Substitutions in a minibinder for DNA polymerase III subunit chi

The target is DNA polymerase III subunit chi from Pseudomonadota: MLQRVDFYILNSHQDQDRWRILSTLLGRQWLKGHRFHIHCRDQNECAELDSFLWQSDITDFLPHHRLDTEFAGDSPITLGHPQSWPEKRDILVNFDLHLPEAMHSFERVLEIVVQDPVWLDAQRDHYRQFKKMGLTPQIHKLG

The starting binder is: SEKEEIERLAREGRRVKRAFFRILASDPSADELRRLIRRMKRLLAKVEAGYAATGGKSQKLELMIGFINWMLKFARKRLARL

Backbone model:
């Protein structure tokens, strides 16, 4: 049952800067046993994120796998898209412009907000939707 | 220096990570998995010692410990199915 929402606000205007901070945001929580799902807009973005996370020196010790791999069952972090959802995980990281209906099966939703007009509009809409659900997003400004 | 040692361990960690995925993708024998597991255990010991030397204050080394343990868990599971 969804209980908590966190918005992390970046000064950056670039989509991919949301990816660069994933080790910082998720690192110690997966070490404490939390299991994450990262929801991408589509299959191509999911594949691009997967490649980025393995290759970047910033994120290269963050274990993660797409759901269609043999590693997914043991991975603290899975990656998916609208047609690829895990059976059960604790925390959803939403990288889509739309709030996925599957978010209600997670205990917590994280969103990372960049200073792009499209994303800013979507995040304001998401904030209103969460408020209607009785959830007030906690706001974290990351510089 | 401490920073140089952390980076040295990180470079070794990246090499072992690449070997892990390459070996797992190649349908490895039990002997290949056992050798990989031994290599990962040796690295884990080095990273744990380095982490302790920082007084438990290096996030990078803490993440590496978790990642190496994840690789060991997976390699051991794969070995058990052979």
């Amino acid at each position: 049952m969804l209980q908590r929402v966190d918005f992390y606000i970046l000064n950056s205007h670039q989509d991919q800067d949301r990816w660069r901070i994933l080790s910082t945001l998720l690192g110690r929580q997966w070490l404490k046993g939390h299991r994450f799902h990262i929801h991408c807009r589509d299959q191509n973005e999911c594949a691009e994120l997967d490649s980025f996370l393995w290759q970047s020196d910033i994120t290269d010790f963050l274990p993660h796998h797409r759901l269609d791999t043999e590693f997914a069952g043991d991975s603290p972090i899975t990656l998916g898209h609208p047609q690829s959802w895990p059976e059960k995980r604790d925390i959803l990281v939403n990288f889509d412009l739309h709030l996925p209906e599957a978010m209600h099966s997670f205990e917590r939703v994280l969103e990372i907000v960049v200073q792009d007009p499209v994303w800013l509009d979507a995040q304001r809409d998401h904030y209103r939707q969460f408020k209607k659900m009785g959830l007030t997003p906690q706001i974290h400004k990351l510089g | 220096s401490e920073k140089e040692e952390i980076e040295r361990l990180a470079r070794e960690g990246r090499r072992v990570k690449r070997a892990f995925f390459r070996i797992l993708a190649s349908d490895p024998s039990a002997d290949e998995l056992r050798r990989l597991i031994r290599r990962m255990k040796r690295l884990l010991a080095k990273v744990e010692a380095g982490y302790a030397a920082t007084g438990g204050k290096s996030q990078k080394l803490e993440l590496m410990i978790g990642f190496i343990n994840w690789m060991l868990k997976f390699a051991r599971k794969r070995l058990a199915r052979l």

All structures and changes in binding are predicted computationally, and none is confirmed by measurement.

1. Problem: Is L63M, in the binder's third helix, harmful or helpful? Solution: Helpful, by prediction. Leucine lies against target G27, W30 and L31, whereas the more flexible methionine keeps only G27, so the contacts do not explain the gain. This mutant becomes the parent, the best design so far and the basis for the next substitution.

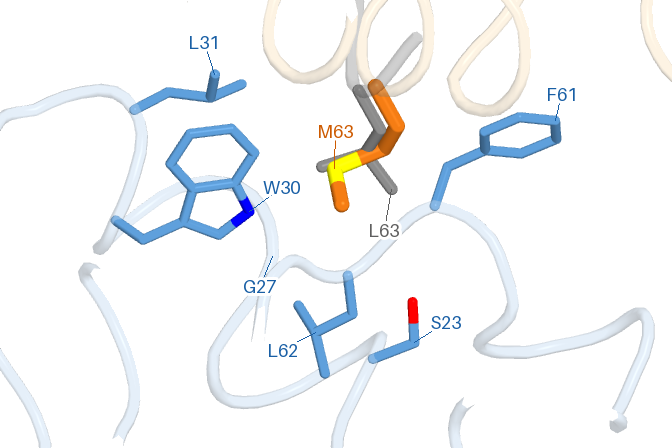
L63M near target G27, W30 and L31, with the old side chain gray, the new one orange and target residues blue. Only one of the repeated predictions is pictured each time, with dashes for its possible hydrogen bonds; the text counts only contacts that most of the models share.

2. Problem: If F21Y were adopted in the first helix, would it be worth keeping? Solution: Yes, predicted binding improves greatly. Phenylalanine rests on target W54. Tyrosine keeps that contact, reaches target H65 and F71, and hydrogen-bonds to H65, while binder W70 also meets F71. The added hydroxyl probably anchors the ring without sacrificing aromatic packing. F21Y joins the parent.

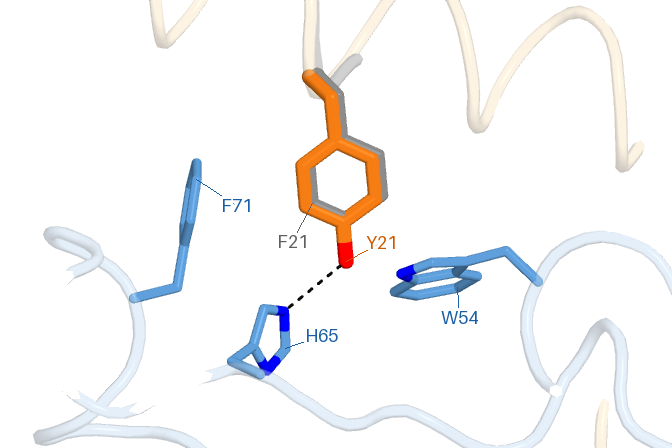
F21Y with target W54, H65 and F71.

3. Problem: Does the K17R, E62M mutant enhance binding? Solution: Yes, it is predicted to. In the first helix, arginine 17 keeps lysine's contact with target W54 and its hydrogen bond to the target D60 backbone. In the third, methionine 62 gives up glutamate's salt bridge to target R28 but stays against target L31, a hydrophobic neighbor that may suit it better. Binder K60 gains a salt bridge to target D57. Neither substitution can be credited alone, and both are carried forward.

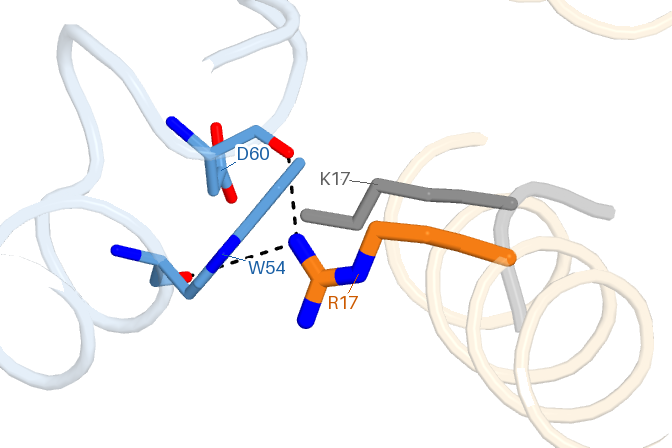
K17R with target W54 and D60.

4. Problem: Does R17Q make this a better or a worse binder? Solution: A worse one, as modelled. Glutamine touches target F61 but loses arginine's hold on target W54 and the D60 backbone. A long, positive side chain seems better suited to spanning this aromatic and acidic patch. The parent keeps R17.

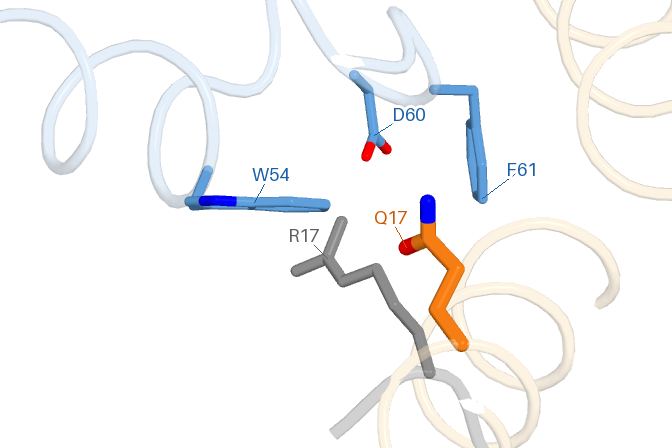
R17Q with target W54, D60 and F61.

5. Problem: Does the K60H, M64F mutant bind more tightly than the parent? Solution: No, computed binding is weaker. Both third-helix positions still contact target F61, but histidine loses lysine's salt bridges to target D57 and D60 and its hydrogen bond to the D57 backbone. Lost charge pairing is a plausible cause, though the bulkier phenylalanine may contribute. Neither substitution is kept.

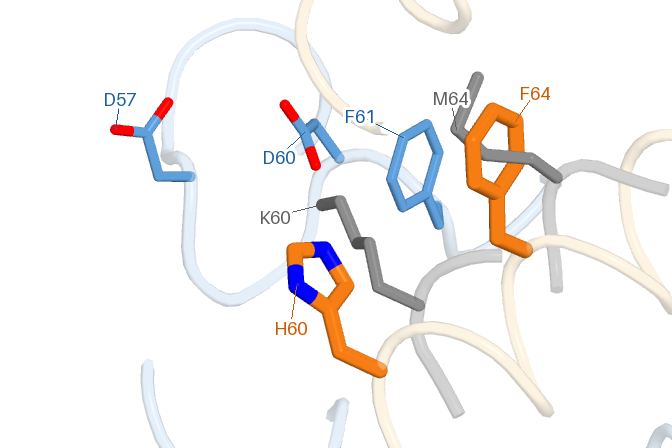
K60H and M64F with target D57, D60 and F61.

6. Problem: Is binding better after F67M, or not? Solution: Not better; the prediction is about unchanged. In the third helix, phenylalanine nestles among target W54, F61, L62 and P63, and methionine reaches all but L62. A large, pliable hydrophobic side chain can apparently stand in for the ring. The parent keeps F67.

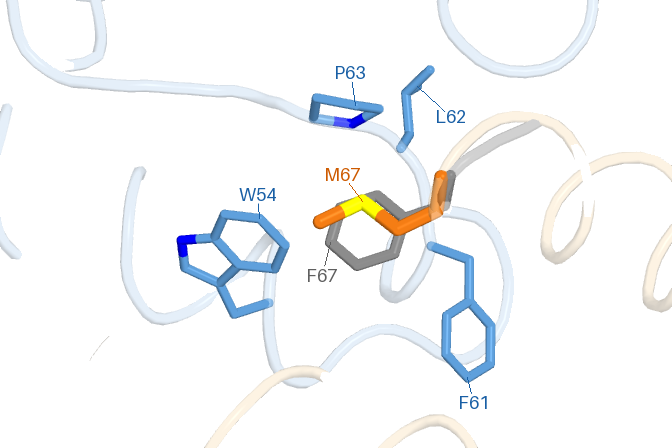
F67M with target W54, F61, L62 and P63.

7. Problem: Is F74Y harmful or helpful? Solution: Neither, according to the prediction. This third-helix ring lies against target E70, F71 and D74. Tyrosine retains the last two and hydrogen-bonds to E70, but a bond to a loop carboxylate may do little more than replace bonds to water. F74 stays.

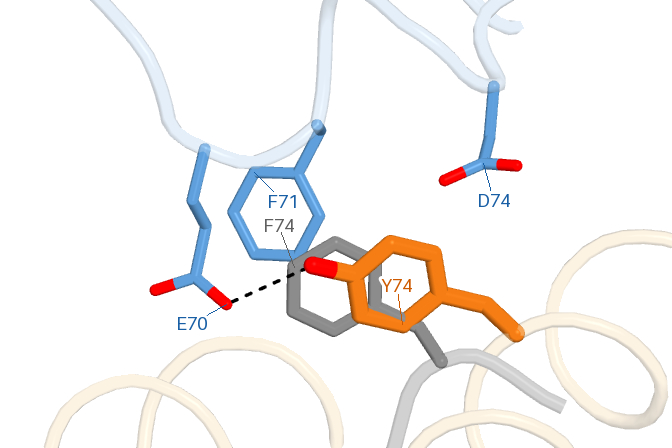
F74Y with target E70, F71 and D74.

8. Problem: Would F20R together with M64I be worth keeping? Solution: No, predicted binding declines. Isoleucine 64 still meets target F61, but arginine 20, in the first helix, leaves phenylalanine's partner, target F71, for W54. The binder shifts, parting its Y21 from target H65 and breaking its R14 salt bridge to target D60. Losing the aromatic contact may unsettle the interface, although the two substitutions cannot be separated. The parent stands.

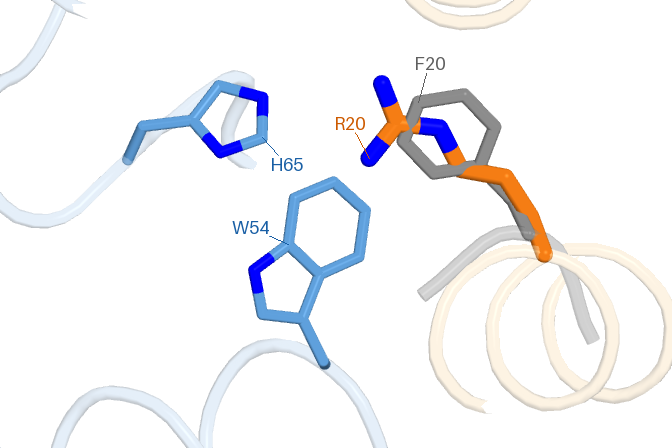
F20R with target W54 and H65, the old binder laid onto the new pose.

9. Problem: Does F67H enhance binding? Solution: No, it is expected to reduce it. Histidine retains target W54, F61 and P63, loses L62 and adds a hydrogen bond to the F61 backbone. Methionine also loses L62 without a penalty, so the likelier problem is a polar ring in a hydrophobic site. F67 remains.

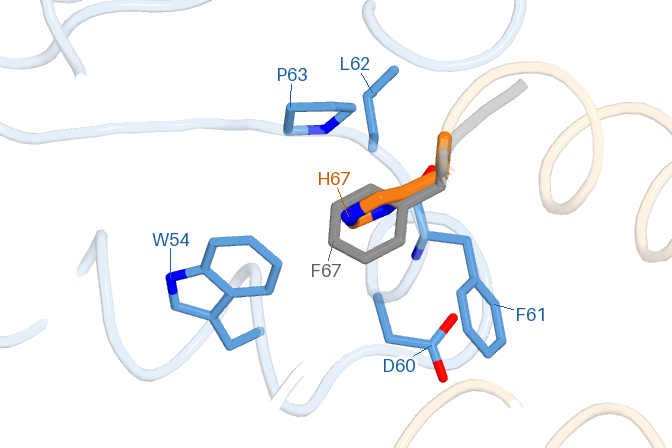
F67H with target W54, F61, L62 and P63.

10. Problem: Do R14E and F20M together make a better or a worse binder? Solution: A far worse one, by prediction. In the first helix, arginine 14 pairs with target D60 and leans on F61; glutamate loses the salt bridge and only grazes F61. Methionine 20 lets go of target F71 and finds no lasting partner. Repulsion from the target's acidic loop and lost packing may both matter. Both substitutions are discarded.

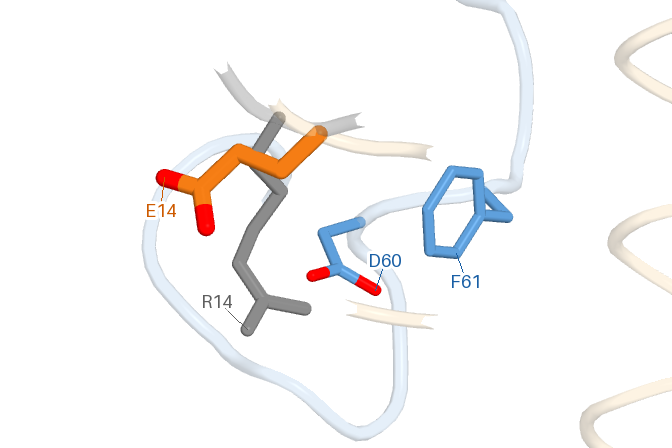
R14E with target D60 and F61.

11. Problem: Does the F20L, F67L mutant bind more tightly than the parent? Solution: No, modelled binding is much weaker. Leucine 20 trades target F71 for W54, and leucine 67 keeps only target F61 and P63. The binder moves, losing the bonds from its R14 and R17 to target D60 and from its Y21 to target H65. Two smaller side chains may fill the surface too poorly to hold the pose, though the share of each is unknown. The parent is unchanged.

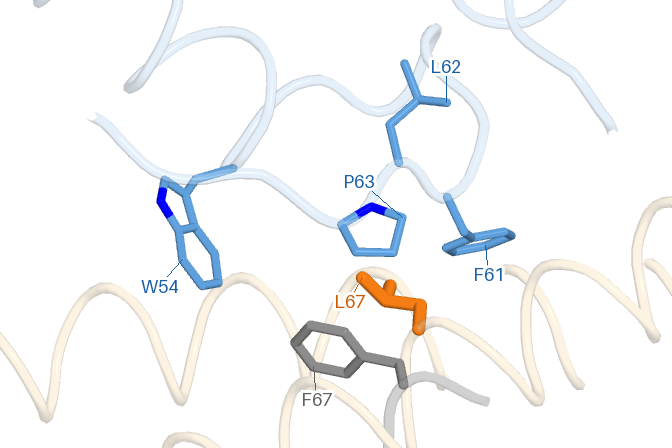
F67L with target W54, F61, L62 and P63.

12. Problem: Is binding better after R14H and R78H, or not? Solution: Not better; computed binding is similar. Histidine 14 replaces the salt bridge to target D60 with a hydrogen bond and still touches F61, which may be compensation enough. Histidine 78, late in the third helix, loses arginine's salt bridge to target E70 and makes no persistent contact. The parent keeps both arginines.

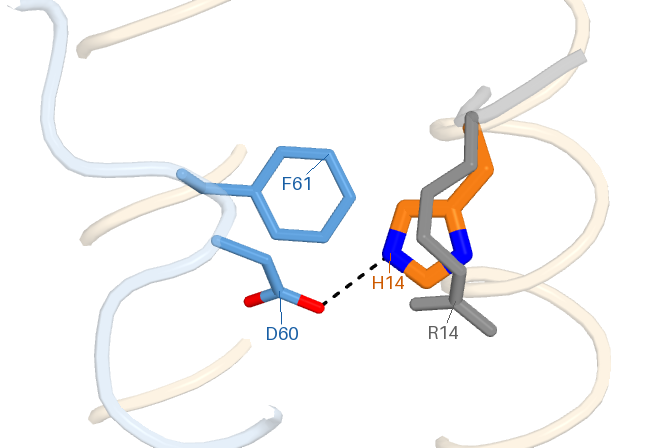
R14H with target D60 and F61.

13. Problem: Is Q59T harmful or helpful? Solution: Neither, the prediction suggests. Glutamine in the third helix just brushes target G27, and threonine just brushes target R28. This position seems too peripheral for the exchange to matter, and Q59 stays.

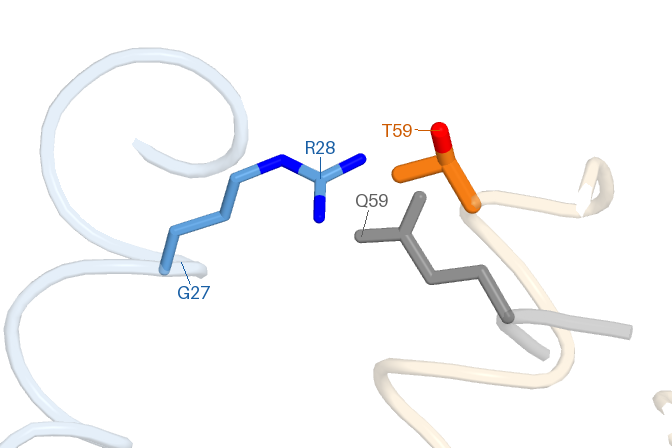
Q59T near target G27 and R28.

14. Problem: If W70S were adopted, would it be worth keeping? Solution: No, predicted binding falls sharply. This third-helix tryptophan spreads across target P63, H65, F71 and D74 and hydrogen-bonds to the D74 backbone. Serine only skims target P63, H64 and S75, and binder Y21 no longer rests against target H65. The broad indole probably both fills this site and supports its neighbor. W70 is retained.

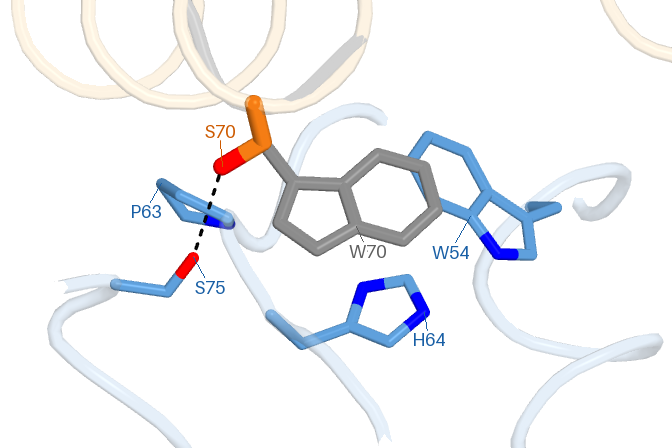
W70S with target W54, P63, H64 and S75, the old binder laid onto the new pose.

15. Problem: Does the R14K, R17N mutant enhance binding? Solution: No, modelled binding is reduced. Lysine 14 forms salt bridges to target D57 and D60 but leaves F61. Asparagine 17 touches F61 while losing target W54 and the D60 backbone, and binder K60 loses its bonds to target D57. The resemblance to R17Q points toward position 17, without clearing the lysine. Neither substitution is adopted.

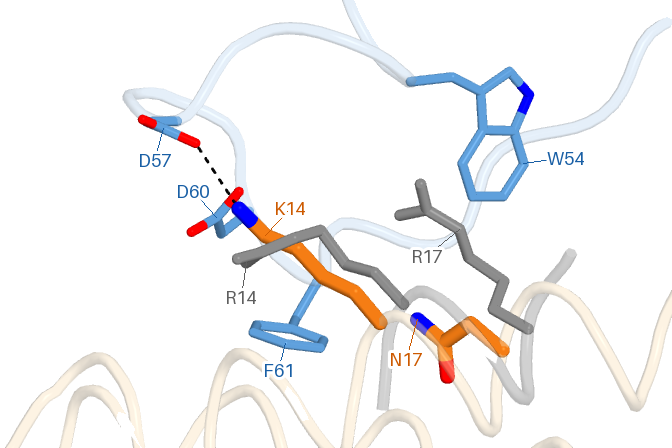
R14K and R17N with target W54, D57, D60 and F61.

16. Problem: Does R78M make a better or a worse binder? Solution: Neither; it is predicted to be comparable. Arginine's salt bridge to target E70 gives way to a glancing contact from methionine. As the mutant carrying R78H also suggests, this charge pair seems to contribute little. R78 stays.

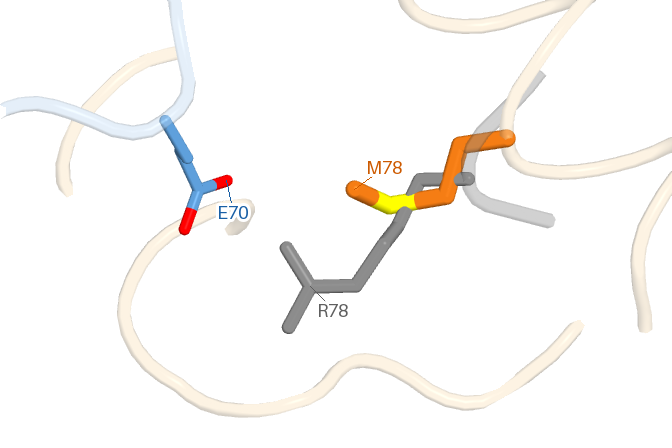
R78M with target E70.

17. Problem: Does the K73R mutant bind more tightly than the parent? Solution: No, computed binding is essentially unchanged. Neither side chain at this third-helix position consistently reaches the target, and the charge is conserved, so little effect is to be expected. The parent keeps K73.

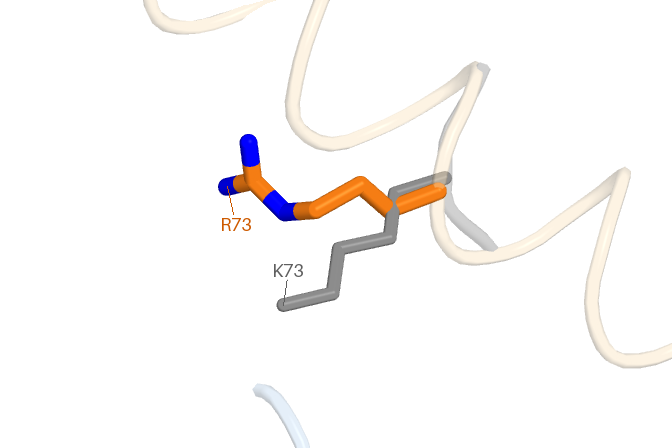
K73R, with no target residue close enough to be drawn.

18. Problem: Is binding better after M63L, or not? Solution: Not better; the prediction is about the same. Methionine now rests on target L62, while the restored leucine lightly touches target W30, I58, F61 and L62. The earlier advantage of methionine does not show here and may depend on the surrounding residues. M63 remains.

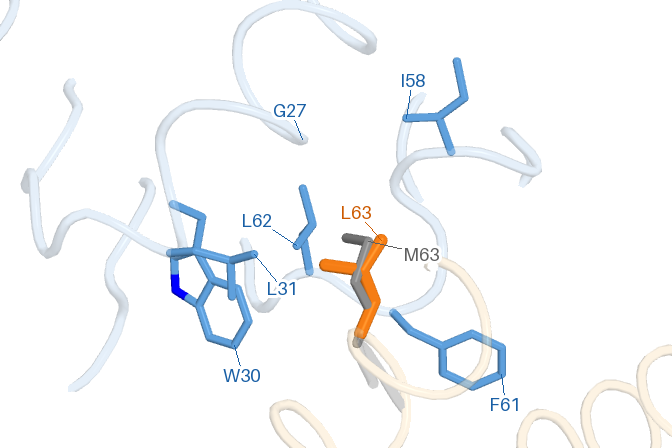
M63L with target W30, I58, F61 and L62.

19. Problem: Is R14I combined with Y21F harmful or helpful? Solution: Very harmful, by prediction. Isoleucine 14 keeps target F61 but cannot pair with D60. Phenylalanine 21 keeps target W54 and F71 but loses H65 and its hydrogen bond. Given the large gain from F21Y alone, the missing hydroxyl probably accounts for part of the drop, and the lost salt bridge may add to it. Neither substitution is kept.

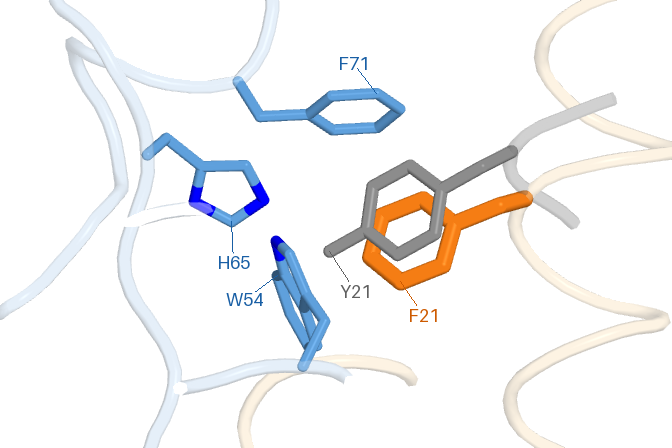
Y21F with target W54, H65 and F71.

The best design is mutant 3, which carries K17R, F21Y, E62M and L63M and is predicted to bind far better than the starting binder: SEKEEIERLAREGRRVRRAFYRILASDPSADELRRLIRRMKRLLAKVEAGYAATGGKSQKLMMMIGFINWMLKFARKRLARL

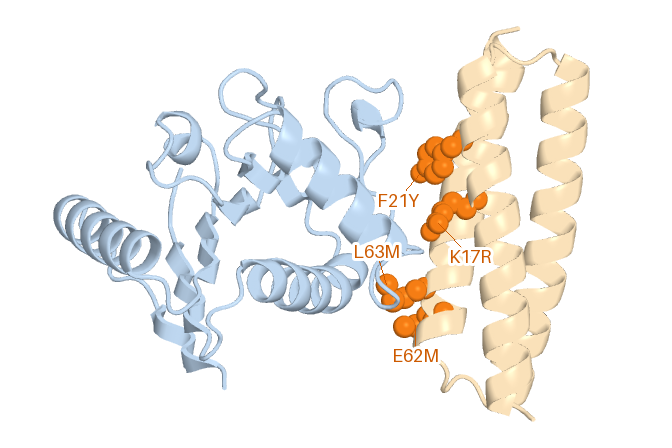
The final complex, with the target pale blue, the binder pale orange and the side chains that differ from the start as orange spheres.

The predictions favor a binder that covers target W54, F61, P63, H65 and F71 with large, mostly aromatic side chains. The clearest preferences are tyrosine at binder position 21, hydrogen-bonded to target H65, and tryptophan at 70. Position 67 needs hydrophobic bulk, from phenylalanine or methionine, and 74 accepts phenylalanine or tyrosine. Phenylalanine at 20 looks worth preserving, although it is only replaced alongside other substitutions.

Beside target D57 and D60, the predictions favor positive side chains: arginine at binder position 17 and, on evidence from paired substitutions, lysine at 60 and arginine at 14, where histidine also appears tolerable. Methionines at 62, 63 and 64 supply nearby hydrophobic contacts, while 59, 73 and 78 tolerate the changes tried. The choices to avoid are a small residue at 70, a polar ring at 67, shorter neutral side chains at 17 and, probably, an acidic residue at 14.